# Interface mutations in a minibinder against a barstar domain protein

The target was a barstar (barnase inhibitor) domain-containing protein from Sphingomonadaceae.

Target sequence: MHIISLDAQNWKTASDFYDALLGRLGAPDWHGRNIAALVDSMIVGDINQVEFPLRVDVTGVNRTNEQARDAMLSAFVALTRYGAVARITRSEASLEIGDGVSP

Starting minibinder sequence: MSERFYAIIISRDENGDLVVRLERSEGSPEEFAEEMERVGAYVIVGSPNVEPENVTPEELARFERVFERLVELLKRLLQ

A model of the two together, with the target as the first chain:
């Protein structure tokens, strides 16, 4: 299990969420900062530097800006369409890809 | 033949944490939704799709509305 840990407490915008996640994924600089691009890279394209199964753990969600939190929630929910599992509390969120169906 | 469909399920685990996952199923989407509601889960049933680039503009708009409502539901459940 590859685990990425993010701290959301200082995020202010949706771009802060994407920058933090994409940076930890080793994504190229030209990577789009939207849900479709993220799905493409995390689920379909395999262009990132991480192996599966993958878990993203986010702390400080209750201390972050609403715009960044909503972007994260929207992204995590969109990824569940492709088999990811999201776990969400008021202060933490996690996303797991490849659980039970790992390649 | 029975209908294939996808469902997005929001439930709580043993710790009370909200879990969001997708399940693939066959049969009656209405009966599936009724069963999930019976056990206390929230469910949204969707048509099959595989790739964002393969969806029609109408399907994309439906997905966007579903996901917006899911996020709002999650925000209410976290209160």
């Amino acid at each position: 299990m590859h685990i990425i840990s993010l701290d959301a407490q200082n995020w202010k915008t949706a771009s802060d969420f994407y920058d933090a996640l994409l940076g930890r994924l080793g994504a190229p600089d030209w990577h789009g900062r939207n849900i479709a691009a993220l799905v493409d890279s995390m689920i379909v394209g395999d262009i990132n530097q991480v192996e599966f199964p993958l878990r993203v753990d986010v702390t400080g969600v209750n201390r972050t800006n609403e715009q960044a939190r909503d972007a994260m929630l929207s992204a995590f929910v969109a990824l569940t369409r492709y088999g990811a599992v999201a776990r969400i509390t008021r202060s933490e969120a996690s996303l797991e890809i490849g659980d039970g169906v790992s390649p | 033949m029975s209908e294939r469909f996808y469902a997005i399920i929001i439930s709580r685990d043993e710790n009370g944490d909200l879990v969001v996952r997708l399940e693939r199923s066959e049969g009656s989407p209405e009966e599936f939704a009724e069963e999930m509601e019976r056990v206390g889960a929230y469910v949204i049933v969707g048509s099959p799709n595989v790739e964002p680039e393969n969806v029609t503009p109408e399907e994309l708009a439906r997905f966007e509305r579903v996901f917006e409502r899911l996020v709002e539901l999650l925000k209410r459940l976290l209160q």

All structures were modeled, and the effects on binding are computed estimates that have not been tested by experiment.

## The binder's second helix

The first variant changed binder leucine 74 to methionine and was a poorer predicted binder than the starting design, which remained the incumbent. Leu74, in the second helix, had packed against Ile88 on a target strand. The variant could not be placed on the target with confidence, so the contacts of Met74 were unknown. A branched side chain may suit this hydrophobic site better than a flexible, unbranched one.

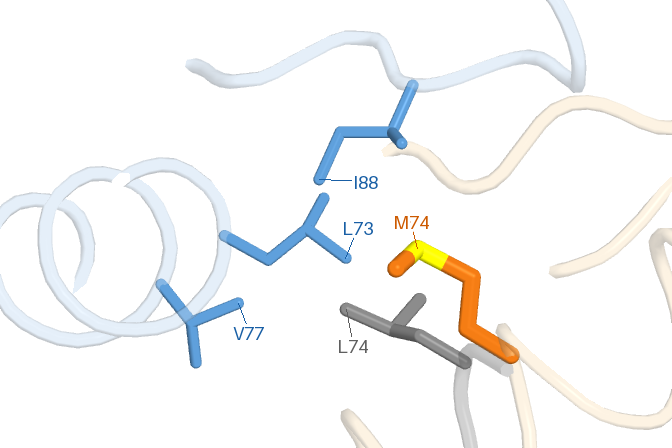
Leucine 74 to methionine, with the old side chain in gray, the new one in orange, and target Leu73, Val77 and Ile88 in blue. Dashes in these pictures mark polar contacts in a single prediction; a bond that most other predictions lack is treated as absent in the text.

Mutating phenylalanine 67 to arginine was predicted to stabilize the complex greatly, and this variant became the incumbent. Binder Phe67 had rested on target Val77, Ala78 and Arg81. Arg67 kept Val77 and Ala78, left Arg81, and reached Ile35 and Ser74. Elsewhere, binder Phe63 gained contact with target Ala78, and binder Lys75 no longer lay near the like charge of target Arg69. Arginine probably suited the site because its long aliphatic stem could lie across the helical surface while its charged tip stayed solvated.

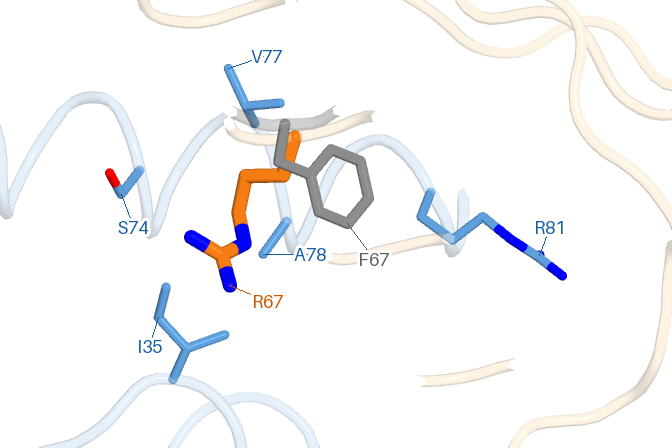
Phenylalanine 67 to arginine, with target Ile35, Ser74, Val77, Ala78 and Arg81.

Changing the new arginine 67 to valine gave a poorer predicted binder. Val67 still packed against target Ser74, Val77 and Ala78 but fell short of Ile35. This suggested that reach mattered here, and that hydrophobic character alone could not replace it.

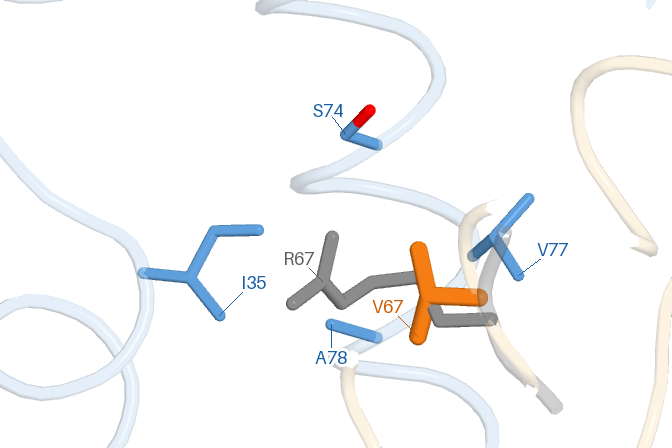
Arginine 67 to valine, with target Ile35, Ser74, Val77 and Ala78.

Near the end of the same helix, leucine 78 to tyrosine was predicted to destabilize the complex severely. Binder Leu78 had sat against target Ile88, Thr89 and Arg90, with a backbone hydrogen bond to Arg90. No reliable arrangement of the complex emerged for the tyrosine variant. Its rigid ring may have been too large for the site, although there were no dependable contacts to confirm this.

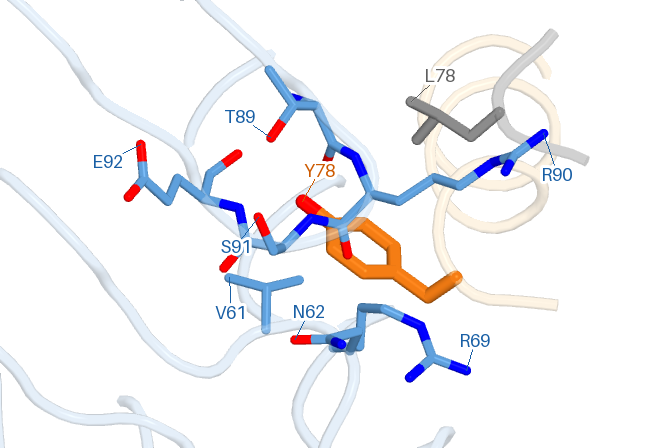
Leucine 78 to tyrosine, overlaid on the incumbent's pose, with nearby target residues including Arg69, Thr89 and Arg90.

The variant that changed arginine 67 to serine was a much poorer predicted binder than the incumbent. Ser67 only grazed target Val77 and Ala78 and made none of arginine's contacts with Ile35 or Ser74. Binder Phe63 also lost its packing against target Ala78. A small polar side chain apparently left too much of this surface uncovered.

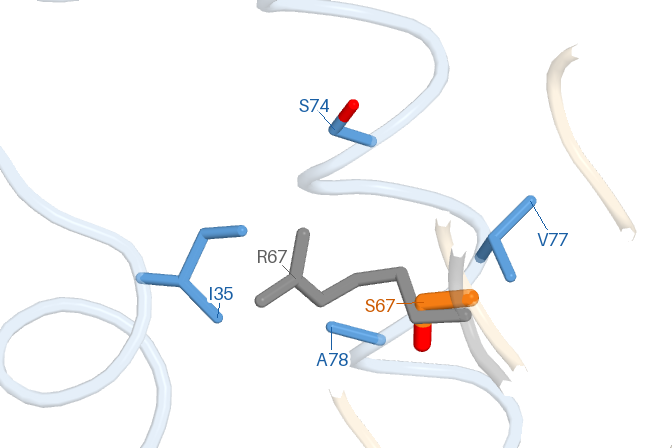
Arginine 67 to serine, with target Ile35, Ser74, Val77 and Ala78.

## The pairing strand and the helix tip

A large predicted destabilization followed the mutation of arginine 21 to threonine. This position lay in the binder's second strand, which paired with a target strand through backbone hydrogen bonds. Arg21 had packed against target Val85, close to the like charge of Arg87. Thr21 kept the packing and removed that potential repulsion, while binder Val71 lost contact with target Val77. These changes did not readily explain so large a penalty.

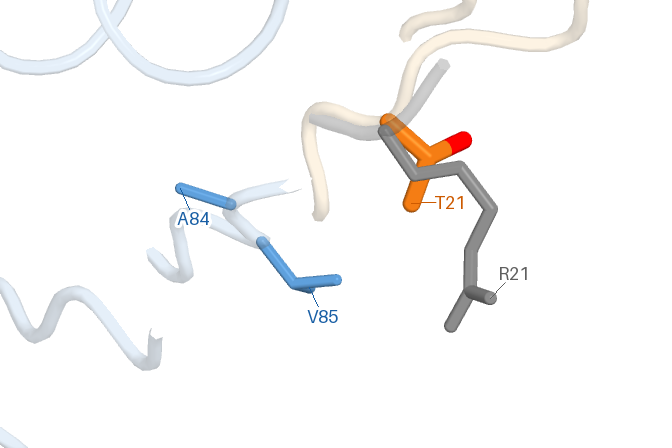
Arginine 21 to threonine, with target Ala84 and Val85.

At the helix tip, leucine 78 to lysine produced a much poorer predicted binder. Lys78 packed only against target Arg90, giving up leucine's contacts with Ile88 and Thr89 and the backbone hydrogen bond. The binder also shifted on the target, and its Arg67 came away from target Ile35, Val77 and Ala78. Leucine thus appeared to act as a hydrophobic anchor, whose replacement by a charged residue was felt several turns along the helix.

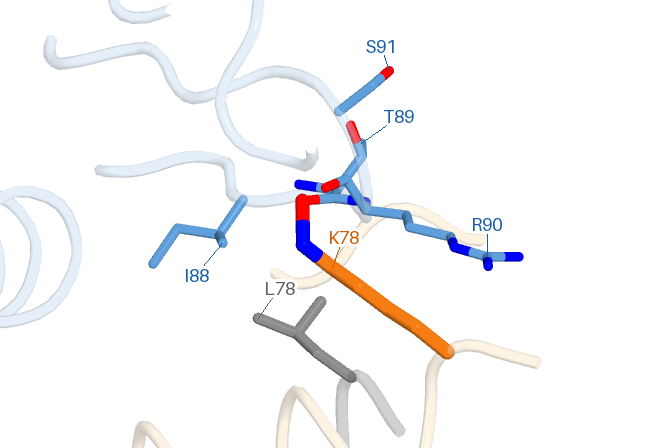
Leucine 78 to lysine, with target Ile88, Thr89, Arg90 and Ser91.

In the pairing strand, valine 19 to glutamate was predicted to destabilize the complex. Binder Val19 had packed against target Arg87. Glu19 retained that contact, formed a salt bridge with the same arginine and also touched Val85, so the contacts alone did not account for the result. The salt bridge may not have repaid the cost of desolvating glutamate, which also favors strand conformations less than valine does.

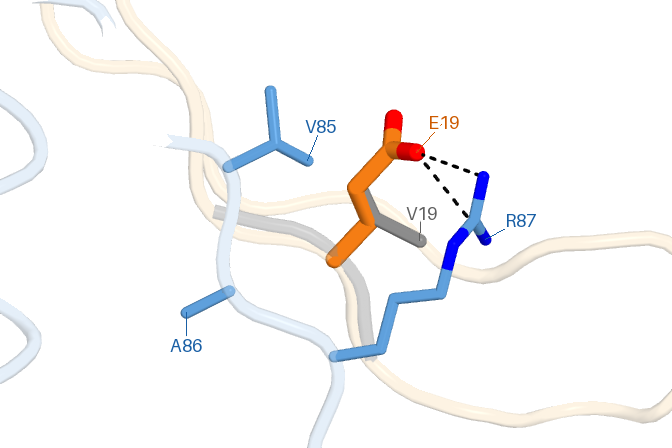
Valine 19 to glutamate, with target Val85, Ala86 and Arg87.

Changing valine 19 to phenylalanine left predicted binding about the same, and the incumbent was retained. Phe19 lay against target Arg87 as valine had, while the salt bridge to that arginine passed from binder Asp13 to Asp17. Binder Val45 gained contact with target Arg81, but binder Val71 and Leu74 lost theirs with target Val77 and Ile88, respectively. The position seemed to accept a larger hydrophobic residue without benefiting from it.

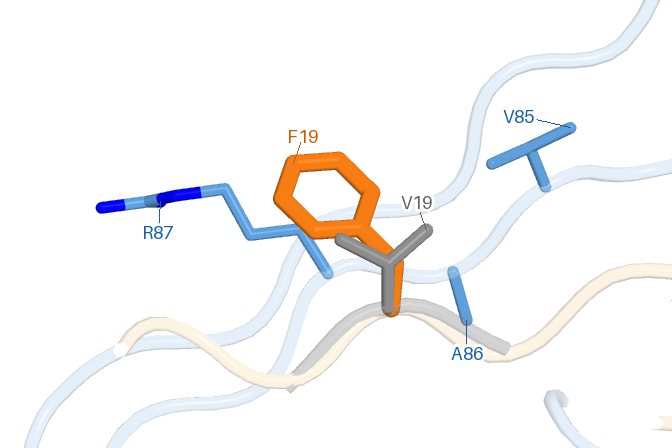
Valine 19 to phenylalanine, with target Val85, Ala86 and Arg87.

## The binder's sheet and the surface around target Ile88

The mutation of valine 45 to alanine, in the binder's third strand, yielded a poorer predicted binder. Neither residue made a persistent contact with the target, and the only interface loss was the packing of binder Lys75 against target Asp70. The effect was probably indirect, since alanine is a weaker strand former and may have given the binder's fold less support.

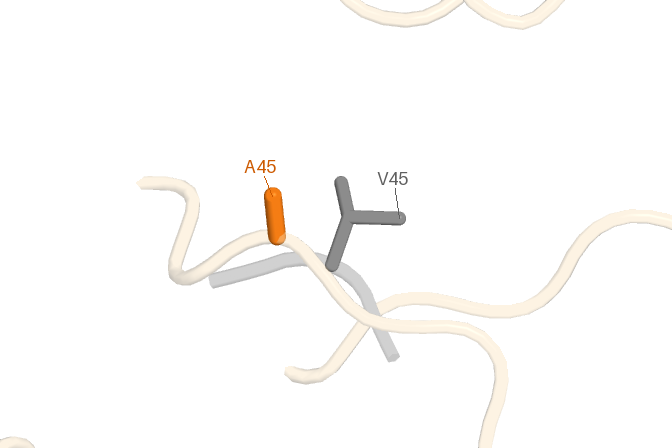
Valine 45 to alanine, with no target residue near enough to be drawn.

Predicted stability was essentially unchanged by leucine 74 to isoleucine, which was not carried forward. Ile74 preserved the contact with target Ile88, and binder Lys75 moved its packing from target Asp70 to Leu73. Together with the earlier methionine variant, this was consistent with a preference for a branched aliphatic side chain, with little regard to where it branched.

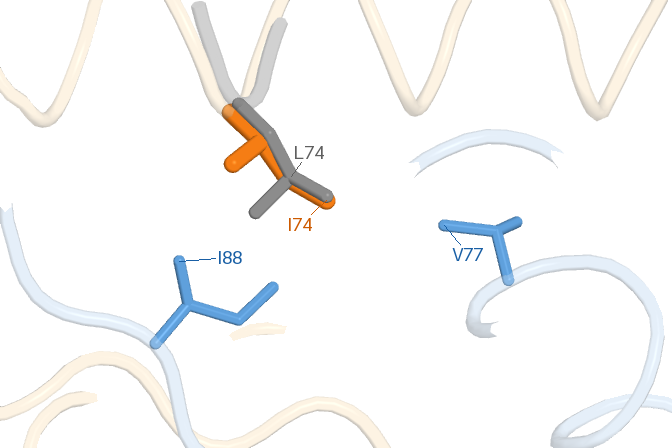
Leucine 74 to isoleucine, with target Val77 and Ile88.

Mutating valine 20 to glutamine was predicted to destabilize the complex strongly. Binder Val20 had packed against target Thr80 while its backbone hydrogen-bonded to that of Ala86. Gln20 kept both interactions, added a hydrogen bond to Thr80 and touched target Val77, which lost its contact with binder Val71. One plausible reading was that burying a polar amide in largely nonpolar surroundings cost more than the new hydrogen bond returned.

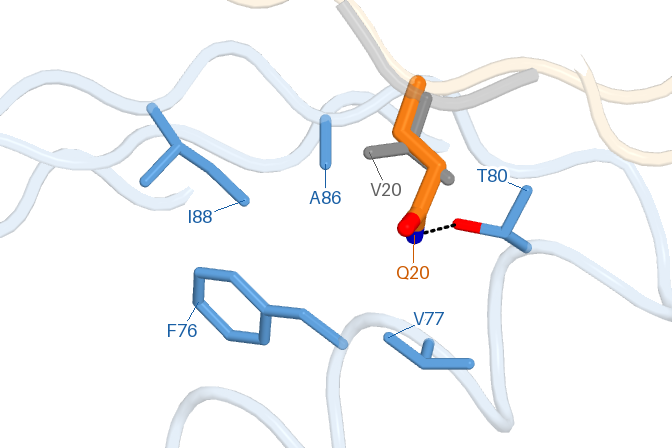
Valine 20 to glutamine, with target Phe76, Val77, Thr80, Ala86 and Ile88.

In the binder's first strand, tyrosine 6 to glutamine made for a poorer predicted binder. Tyr6 had packed against target Arg81, whereas Gln6 scarcely reached it. An aromatic ring offers a broad face for an arginine side chain to lie on, which the smaller, more flexible glutamine probably could not supply.

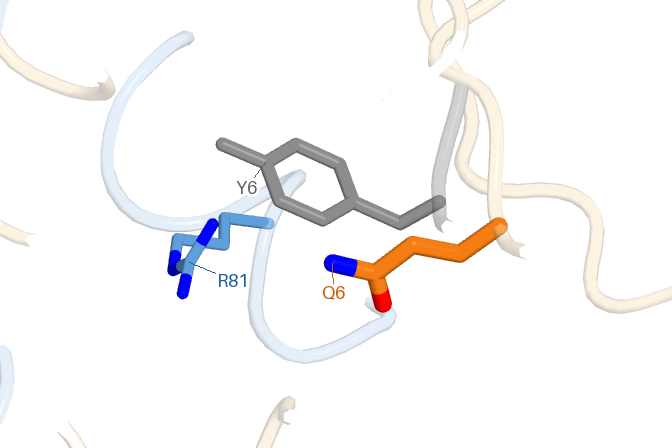
Tyrosine 6 to glutamine, with target Arg81.

Shortening leucine 78 to valine was predicted to destabilize the complex, though less than tyrosine or lysine had. Val78 still packed against target Ile88, Thr89 and Arg90 but lacked the backbone hydrogen bond. Along the helix, binder Phe63, Val71 and Leu74 parted from target Ala78, Val77 and Ile88, respectively, and binder Lys75 again approached the like charge of target Arg69. New contacts from binder Leu22 to target Gly83 and binder Val55 to target Arg81 evidently did not compensate. Leucine's length may have helped seat the whole helix.

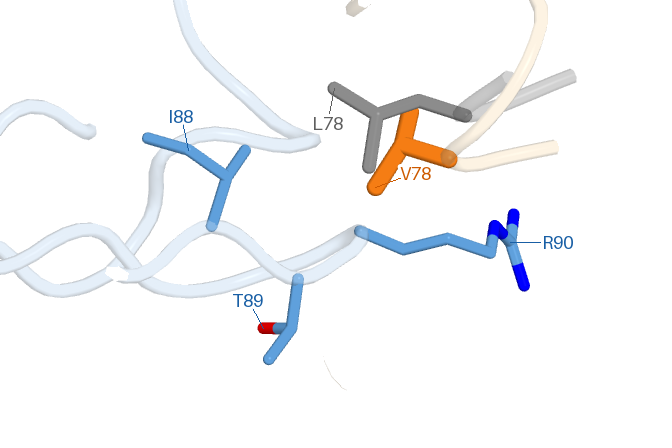
Leucine 78 to valine, with target Ile88, Thr89 and Arg90.

The variant changing valine 20 to leucine was a comparable predicted binder and did not displace the incumbent. Leu20 maintained the backbone pairing with target Ala86 and packed against Ala86 and Ile88 in place of Thr80. Binder Leu22 gained target Gly83, while binder Arg21 and Lys75 stopped packing against target Val85 and Asp70, respectively. Because leucine's extra bulk was tolerated, glutamine's penalty more likely arose from polarity than from size.

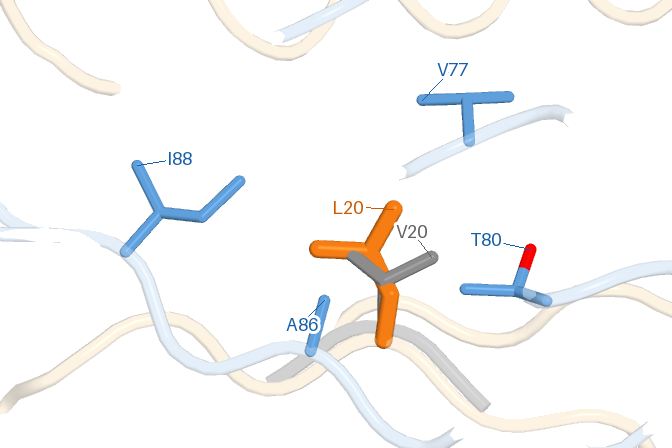
Valine 20 to leucine, with target Val77, Thr80, Ala86 and Ile88.

## The helix face opposite target Val77

Mutating leucine 70 to alanine was predicted to stabilize the complex, and this variant, which also carried Arg67, became the incumbent. Binder Leu70 had packed against target Val77, which Ala70 only brushed. On the pairing strand, binder Leu22 gained contact with target Thr80, and binder Arg24 formed a hydrogen bond to the backbone of target Arg81. Binder Val20 and Arg21 gave up packing against target Thr80 and Val85, respectively. Removing bulk may have let the strand settle more favorably against the end of the target helix.

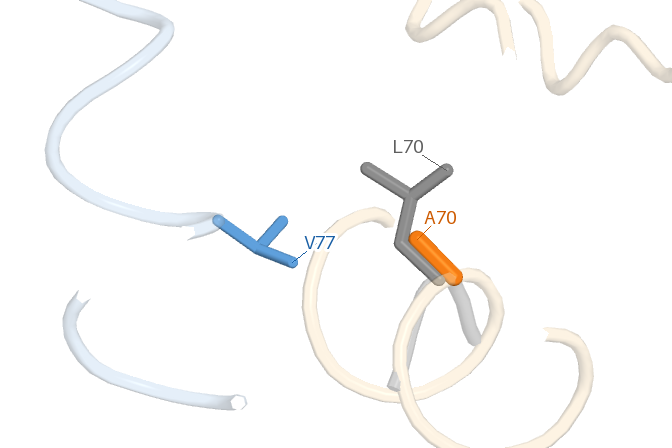
Leucine 70 to alanine, with target Val77.

On this new background, valine 71 to serine had little predicted effect on stability, and valine was kept. Binder Val71 had packed against target Leu73, Ser74 and Val77, all of which Ser71 touched only lightly. Binder Arg67 lost target Ser74, and binder Lys75 lost its salt bridge with target Glu66. Neighbors may have made up the difference, as binder Ile8 reached target Val77 and binder Leu74 and Leu78 reached target Leu73.

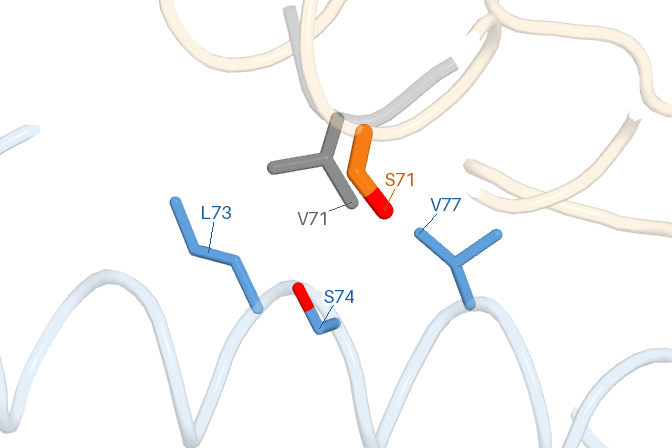
Valine 71 to serine, with target Leu73, Ser74 and Val77.

## The interface as a whole

The best design combined phenylalanine 67 to arginine with leucine 70 to alanine. It was a much better predicted binder than the starting design, and its interface was modeled with confidence.

Final sequence: MSERFYAIIISRDENGDLVVRLERSEGSPEEFAEEMERVGAYVIVGSPNVEPENVTPEELARFERVRERAVELLKRLLQ

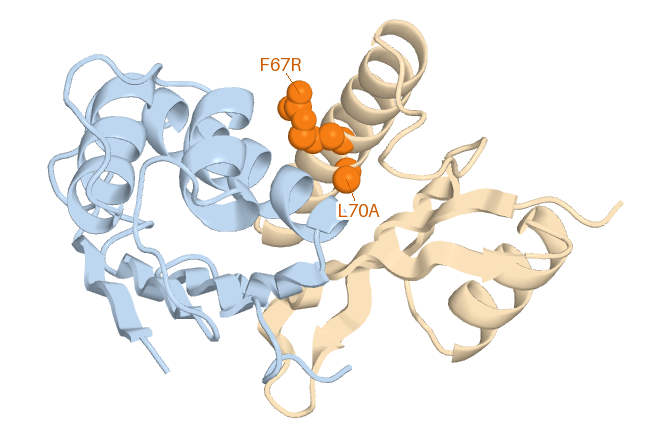
The whole final complex, with the target in pale blue, the binder in pale orange, and the side chains that differ from the start as orange spheres.

The predictions favored a binder that paired one strand with the target's strand and laid a helix across the adjacent helical surface. On the binder's helix, position 67 did best with arginine, the only residue tried there that reached target Ile35. Position 78 favored leucine against target Ile88, Thr89 and Arg90, over shorter, aromatic or charged alternatives. Alanine was preferred to leucine at position 70, leucine or isoleucine served at 74, and position 71 tolerated serine. Binder Lys75 formed salt bridges with target Glu66 and Asp70, and binder Phe63 covered target Ala78 and Arg81, although neither was varied.

On the binder's strand, the backbones of Leu18 and Val20 paired with target Ile88 and Ala86, and the models favored hydrophobic side chains at binder positions 19 and 20. They also favored keeping binder Arg21, the aromatic Tyr6 and the supporting Val45. The predictions argued against shortening Arg67 or Arg21, replacing Leu78, or placing methionine at 74. They likewise disfavored glutamate at 19 and glutamine at 20, even though these added a salt bridge and a hydrogen bond across the interface.